Minibinder design against a GAD-like domain from Oscillibacter

A tyrosine in a short loop between strands lay at the heart of this site, where separate helices of the binder met it. The target was a GAD-like domain-containing protein from an uncultured Oscillibacter species, and the binder had 64 residues. All structures and binding outcomes here came from computational prediction, not measurement.

Target sequence: MDLFQSFQRECPAPAALCGKYASVLPPELLNVWRGYGFGTLLDGCLKIINPDEYQDLLWDTYALGDSAIPVFATAFAGLLTWEKGRYLRFVNYQSGTFEDVCAGLKFFWCDLADGVFNDRFLELAQYREAVQTLGPLDFDECFG

Starting binder sequence: MREEEEGEPYDEYRFLLFVLRNVRNLREIKEELRESGELSDEEIQRKLLQKVAKEVRETLKALQ

In silico complex, binder last:
């Protein structure tokens, strides 16, 4: 039915962590943390991640400001960062590139559900083929 | 490259983490680029990400 019917939880998001990010992340994402936790969408192709676990990677590789928060990870070594309280950016460690994705999370969830990103940063068809060929990913893995 | 080379090594995520830890001086390189004052933040970002991508590729080749 909807996007989150395929959600698979990896771990809950503790209340203290939600509190830590309450002033800097949009309520739409915090509601997902509280209701679903950290885990995967689209059969593992997109991950809703704990920003604390990716902060050091981002810090060491990022020069576009000090307020970027890594909130999603993709199956092909990408991060989606929440920028300036307003928009998402895709940072692709495999290709060494980055691009702005969309303003706000309301449009992100709608477009994700409608398949707008499937041939963009998700590469969903390629992901599904890789899973059939190489097996599913653990939560901390990606395809190369 | 392989025939249908799918360039989809299963270990790349795990390897990406290790490569970043092994690419010495990333933080120092970032600060040196910033201190030059000649590059925009976008130019610095591009250089950093290209270095990461290159190091990942070189290390994967070395593991063959």
């Amino acid at each position: 039915m909807d996007l989150f019917q395929s959600f698979q939880r990896e771990c809950p998001a503790p209340a203290a962590l939600c509190g830590k990010y309450a002033s800097v992340l949009p309520p739409e994402l915090l509601n997902v943390w509280r209701g679903y936790g950290f885990g995967t969408l689209l059969d593992g192709c997109l991950k809703i991640i704990n920003p604390d676990e990716y902060q050091d990677l981002l810090w060491d590789t990022y020069a576009l400001g000090d307020s970027a928060i890594p909130v999603f990870a993709t199956a092909f070594a990408g991060l989606l960062t929440w920028e300036k309280g307003r928009y998402l950016r895709f940072v692709n460690y495999q290709s060494g590139t980055f691009e702005d994705v969309c303003a706000g999370l309301k449009f992100f969830w709608c477009d994700l559900a409608d398949g707008v990103f499937n041939d963009r940063f998700l590469e969903l068809a390629q992901y599904r083929e890789a899973v059939q060929t190489l097996g599913p990913l653990d939560f901390d893995e990606c395809f190369g | 490259m392989r025939e249908e080379e799918e360039g989809e090594p299963y270990d790349e995520y795990r390897f990406l983490l290790f490569v970043l830890r092994n690419v010495r001086n990333l933080r120092e390189i970032k600060e040196e680029l910033r201190e030059s004052g000649e590059l925009s933040d976008e130019e610095i970002q591009r250089k950093l990400l290209q270095k990461v991508a290159k190091e990942v590729r070189e290390t994967l080749k070395a593991l063959q």

That tyrosine, target Y93, was initially touched by L16 in binder helix 1 and by L49 and V52 in helix 3. Helix 2 lay along target W59 to A63. Each variant made one change to the best design so far and was compared with it.

The first variant, E8->D, shortened a residue in the binder's strand that only grazed G144, the target's C-terminus. Predicted binding was essentially unchanged, and E8 stayed. The aspartate found no steady partner, suggesting that neither acidic side chain contributed much.

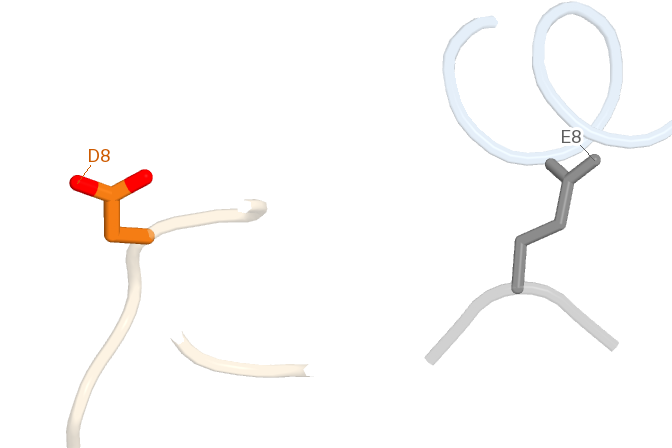
E8->D, with the old side chain gray and the new one orange; target residues, blue in the close-ups, are too distant to appear here. Throughout, dashed lines are the polar contacts of just the one model drawn; some don't hold up in repeat predictions, and the text doesn't count them.

Next door, P9->F replaced a proline that brushed target C142 and F143. The modelled interaction stayed about as strong, and the change was not kept. The ring made no lasting contact with the target.

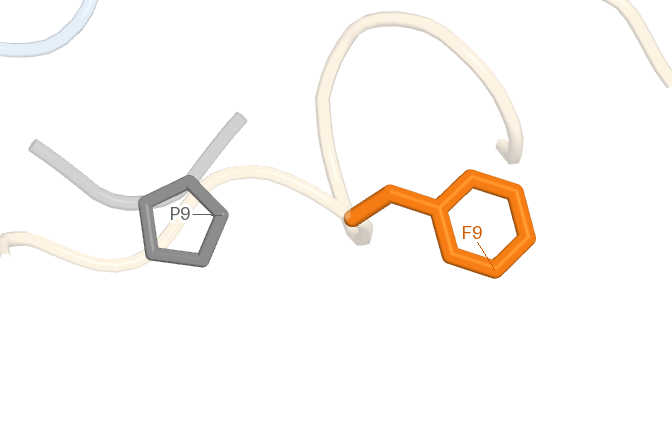
P9->F, with no target residue near enough to be drawn.

L26->E put an acid in helix 2, where the leucine had lightly touched target D60 and T61. Predicted affinity held level, so L26 remained. The glutamate rested against target T61 and the binder shifted, bringing its A53 to target Q94, with no apparent net benefit.

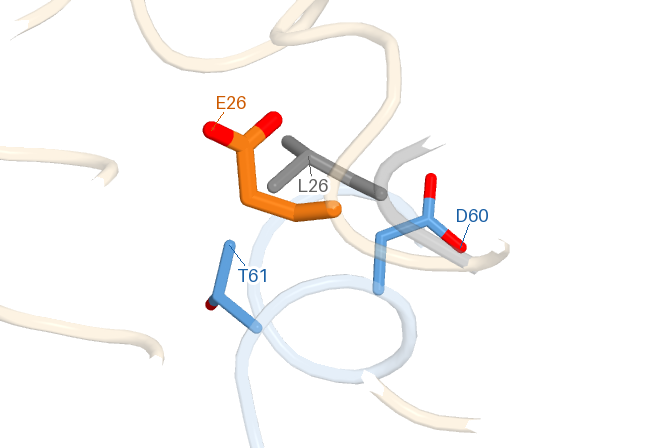
L26->E beside target D60 and T61.

E12->M changed a helix 1 glutamate that lay against target G144 and hydrogen-bonded to its backbone. Predicted affinity increased greatly, and this became the best design so far. The methionine nestled among target Y54, A77, G78, L79 and C142, and its backbone hydrogen-bonded to that of target D140. Binder G7 and E8 gained backbone hydrogen bonds to target G144, and P9 met target E141. A flexible nonpolar chain probably suited this largely hydrophobic pocket, where a charge would be costly to bury, and let the binder's strand pair with the target's tail.

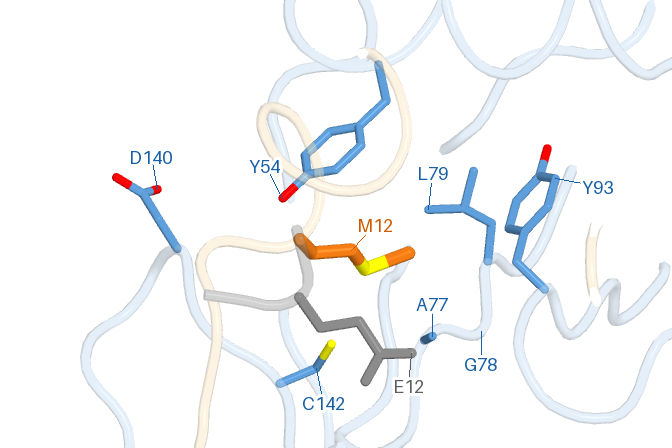
E12->M with target Y54, A77, G78, L79, Y93, D140 and C142.

In helix 3, A53->M enlarged an alanine that sat against target Q94. The modelled interaction got much weaker, and the change was dropped. No reliable bound arrangement emerged, perhaps because the longer chain crowded the target loop.

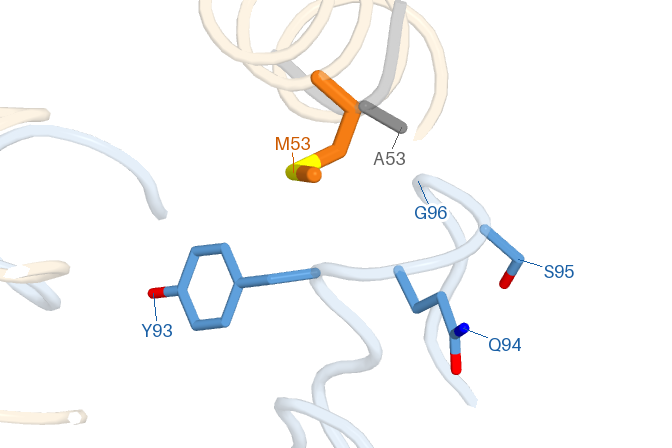
A53->M near target Y93, Q94, S95 and G96.

L20->W swapped a helix 1 leucine touching target L57 and T61 for a bulky aromatic. It was predicted to weaken binding sharply and was set aside. The tryptophan kept only target L57, while binder G7, E8 and P9 lost their hold on the target's tail. A poor fit here may have displaced the binder enough to disturb that pairing.

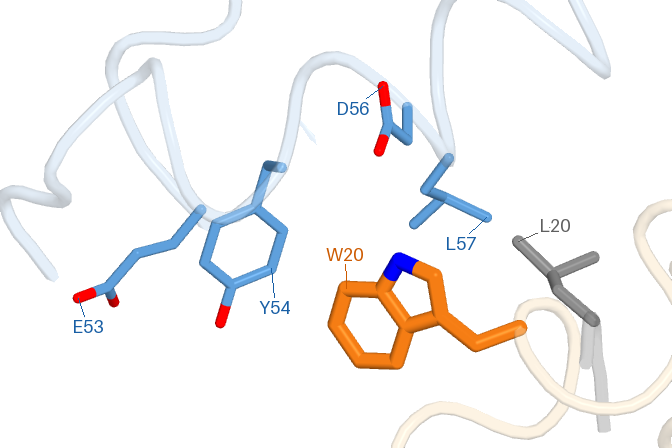
L20->W with target E53, Y54, D56 and L57.

D41->Y altered a helix 3 aspartate in marginal contact with target A63 and L64. Predicted binding was greatly reduced, so D41 stayed. The tyrosine lay against both residues, and binder K30 gained a hydrogen bond to the backbone of target W59. These added contacts did not explain the decline.

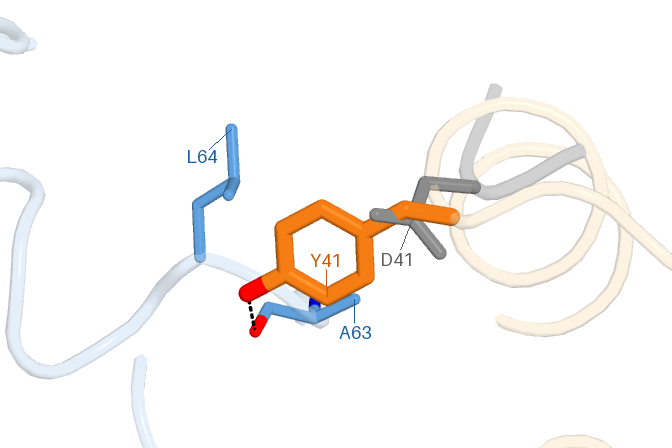
D41->Y beside target A63 and L64.

E6->W replaced a loop glutamate that touched target F76, Q126 and A130 and hydrogen-bonded to Q126. Predicted affinity hardly moved, and E6 was retained. The tryptophan covered the same residues without the hydrogen bond, so extra nonpolar surface may simply have offset the lost polar contact.

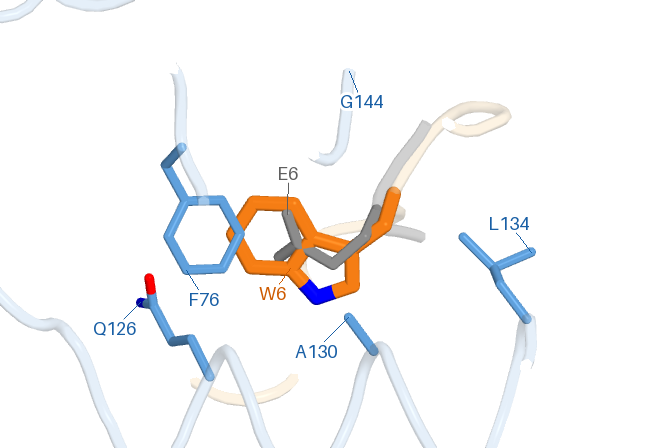
E6->W with target F76, Q126, A130, L134 and G144.

Q50->Y changed a helix 3 glutamine that leaned on target G96 and hydrogen-bonded to its backbone. The modelled interaction was about as strong as before, and the change was not adopted. The tyrosine only skimmed G96, which suggested that the hydrogen bond was dispensable.

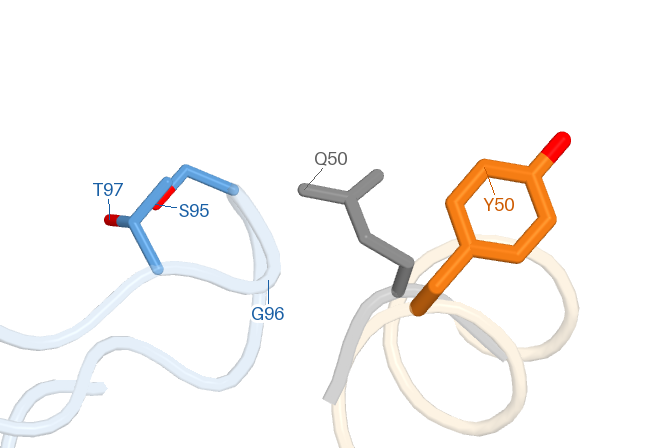
Q50->Y near target S95, G96 and T97.

In helix 2, K30->I replaced a lysine that touched target A63 and hydrogen-bonded to the backbone of target Y62. Predicted binding was improved, and I30 joined M12 in the best design so far. The isoleucine fitted against target T61, Y62 and A63. Binder R27 traded its salt bridge with target D60 for hydrogen bonds to the backbone of W59 and D60, and binder P9 reached target L137. A compact, branched hydrophobe probably covered this uncharged patch better than lysine had.

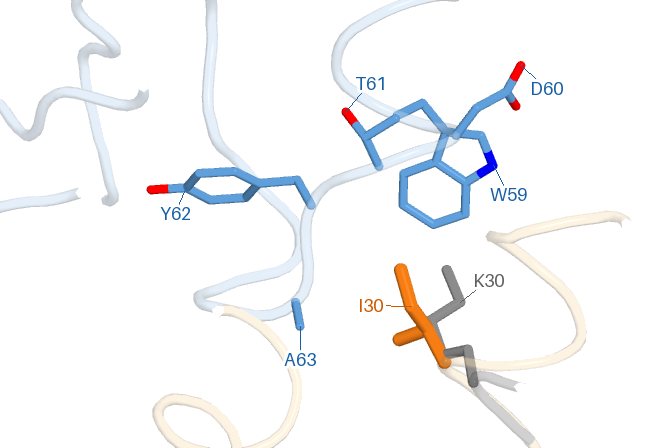
K30->I with target W59, D60, T61, Y62 and A63.

L49->S put a small polar residue in place of the helix 3 leucine that contacted target V91, Y93, G96 and F98. Predicted affinity decreased steeply, and L49 stayed. The binder had no dependable placement on the target, probably because serine could not fill this hydrophobic patch.

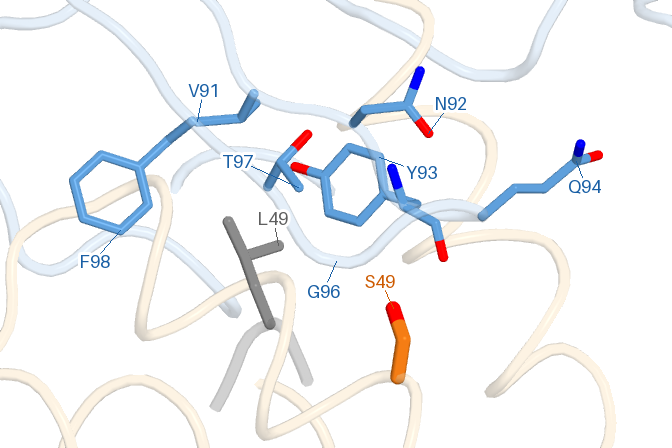
L49->S, overlaid on the earlier design's pose, with target V91, Y93, G96 and F98 among the residues drawn.

A53->Q placed a longer, polar chain where the alanine met target Q94. Predicted binding was much reduced, and the variant was discarded. The glutamine spread over target Q94, S95 and G96, but elsewhere binder R27 lost its backbone bond to target D60, R34 its salt bridge to target D66, and D41 its contact with target A63. Added bulk may have levered the binder away from that stretch.

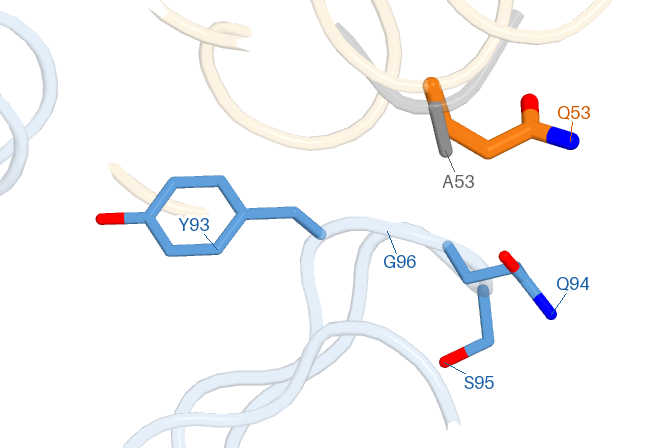
A53->Q near target Y93, Q94, S95 and G96.

L20->R introduced a positive charge at the leucine that now touched target T61. The modelled interaction got far weaker, so L20 remained. No convincing complex was predicted. Together with the tryptophan result, this suggested a space suited to a medium-sized nonpolar chain, despite the acids nearby.

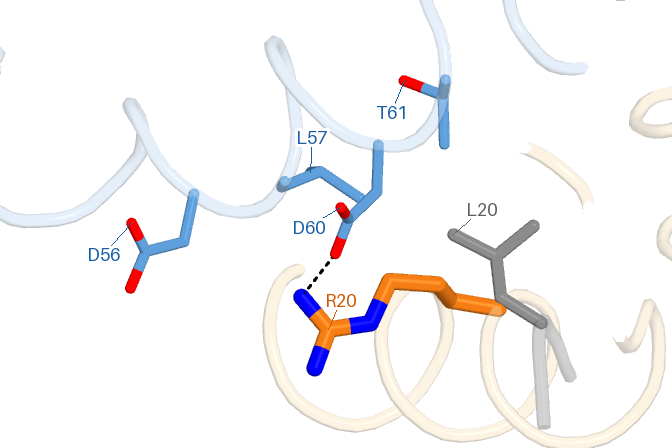
L20->R with target D56, L57, D60 and T61.

A53->M was then tried in the design carrying I30, with the alanine still against target Q94. It was predicted to weaken binding greatly and was not kept. This time the methionine settled on target Y93 and Q94, but binder Y13 lost its contact and hydrogen bond with target D56. Polar and nonpolar replacements had fared alike, pointing to size as the likely problem.

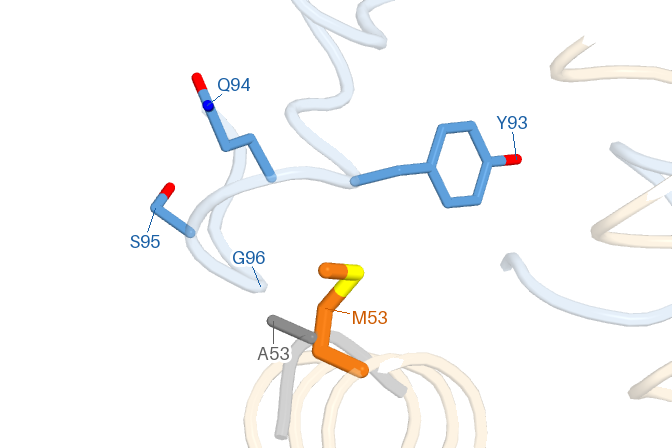
A53->M in the I30 design, near target Y93, Q94, S95 and G96.

D11->H removed a negative charge in the binder's strand that sat close to the like charge of target D140. Predicted binding was effectively unchanged, and D11 stayed. The histidine rested against D140, so the repulsion had probably cost little.

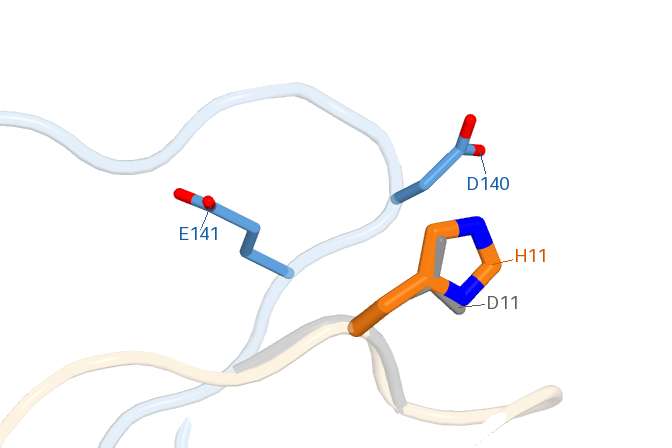
D11->H beside target D140 and E141.

L26->R put a base at the leucine that grazed target D60 and T61. Predicted affinity decreased markedly, and the change was rejected. The arginine formed a salt bridge with D60, but binder Y13 let go of target D56, and P9 of target L137. Since glutamate had been tolerated in the starting design, the trouble may have been a shift needed to fit the longer arginine.

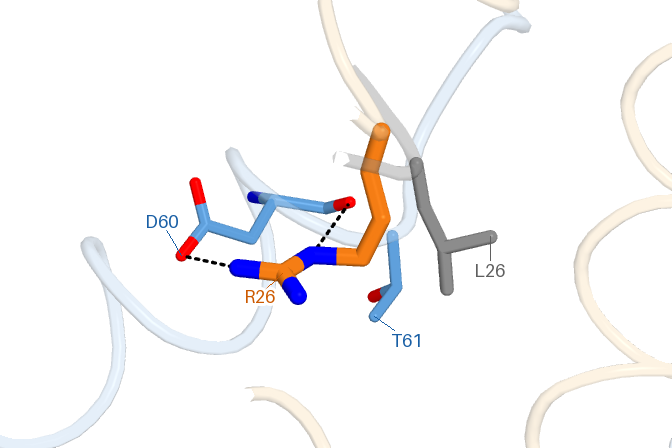
L26->R beside target D60 and T61.

Q50->N shortened the glutamine, by now only in glancing contact with target G96. The modelled interaction held steady, and Q50 was retained. Asparagine made the same faint contact, consistent with a peripheral position.

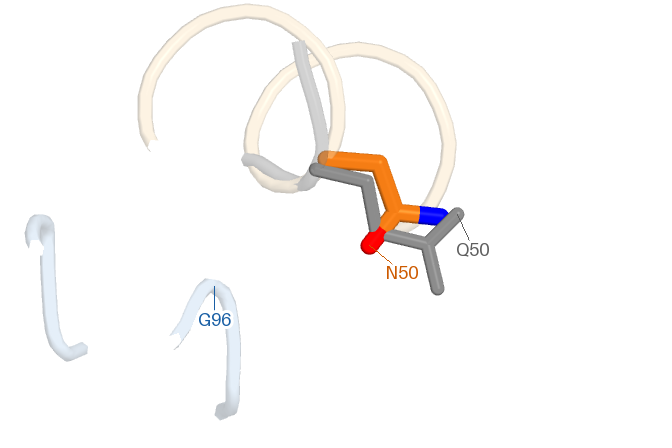
Q50->N near target G96.

Y13->F removed the hydroxyl from a helix 1 tyrosine that lay against target E53, Y54, D56 and L57 and hydrogen-bonded to D56. Predicted binding was strongly reduced, so Y13 stayed. The phenylalanine kept the other neighbours but lost D56, while binder E6 slipped off target Q126 and P9 off target L137. The hydroxyl probably helped fix the position of helix 1 and the segment before it.

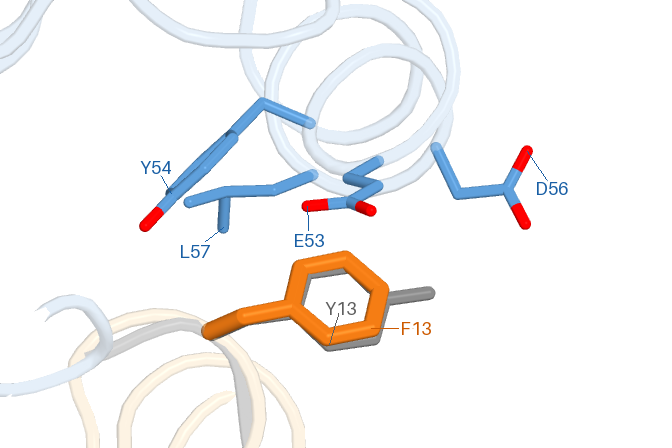
Y13->F with target E53, Y54, D56 and L57.

The best design overall carried E12->M and K30->I. Its predicted binding was greatly improved over the start, and its interface was modelled with confidence.

Final binder sequence: MREEEEGEPYDMYRFLLFVLRNVRNLREIIEELRESGELSDEEIQRKLLQKVAKEVRETLKALQ

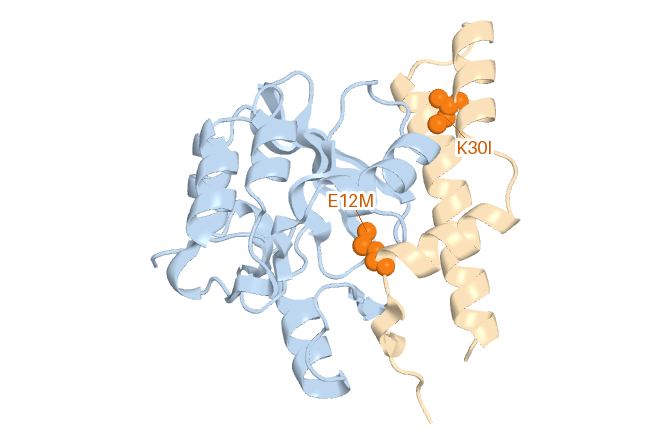
The final complex, with the target pale blue, the binder pale orange and the changed side chains as orange spheres.

For this target, the predictions favored nonpolar side chains at the main binder anchors: methionine at 12 in the pocket around target Y54, L79 and C142, leucine at 20 by target T61, isoleucine at 30 against target T61 to A63, and leucine at 49 on target V91, Y93 and F98. They also favored a tyrosine at 13 that could hydrogen-bond to target D56, and a small alanine at 53 facing target Q94. Backbone pairing of the binder's strand with the target's tail, and hydrogen bonds from binder R27, R34 and Q45 to the target backbone between W59 and L64, completed the modelled interface, though their contributions were not isolated.

Binder positions 6, 8, 9, 11 and 50 accepted the changes tried with little predicted effect. The predictions argued against a larger residue at 53, tryptophan or arginine at 20, serine at 49, phenylalanine at 13, tyrosine at 41 and arginine at 26. A new local contact, even a salt bridge, often came with losses elsewhere, so the designs they favored filled the nonpolar patches while keeping the rest of the binder seated.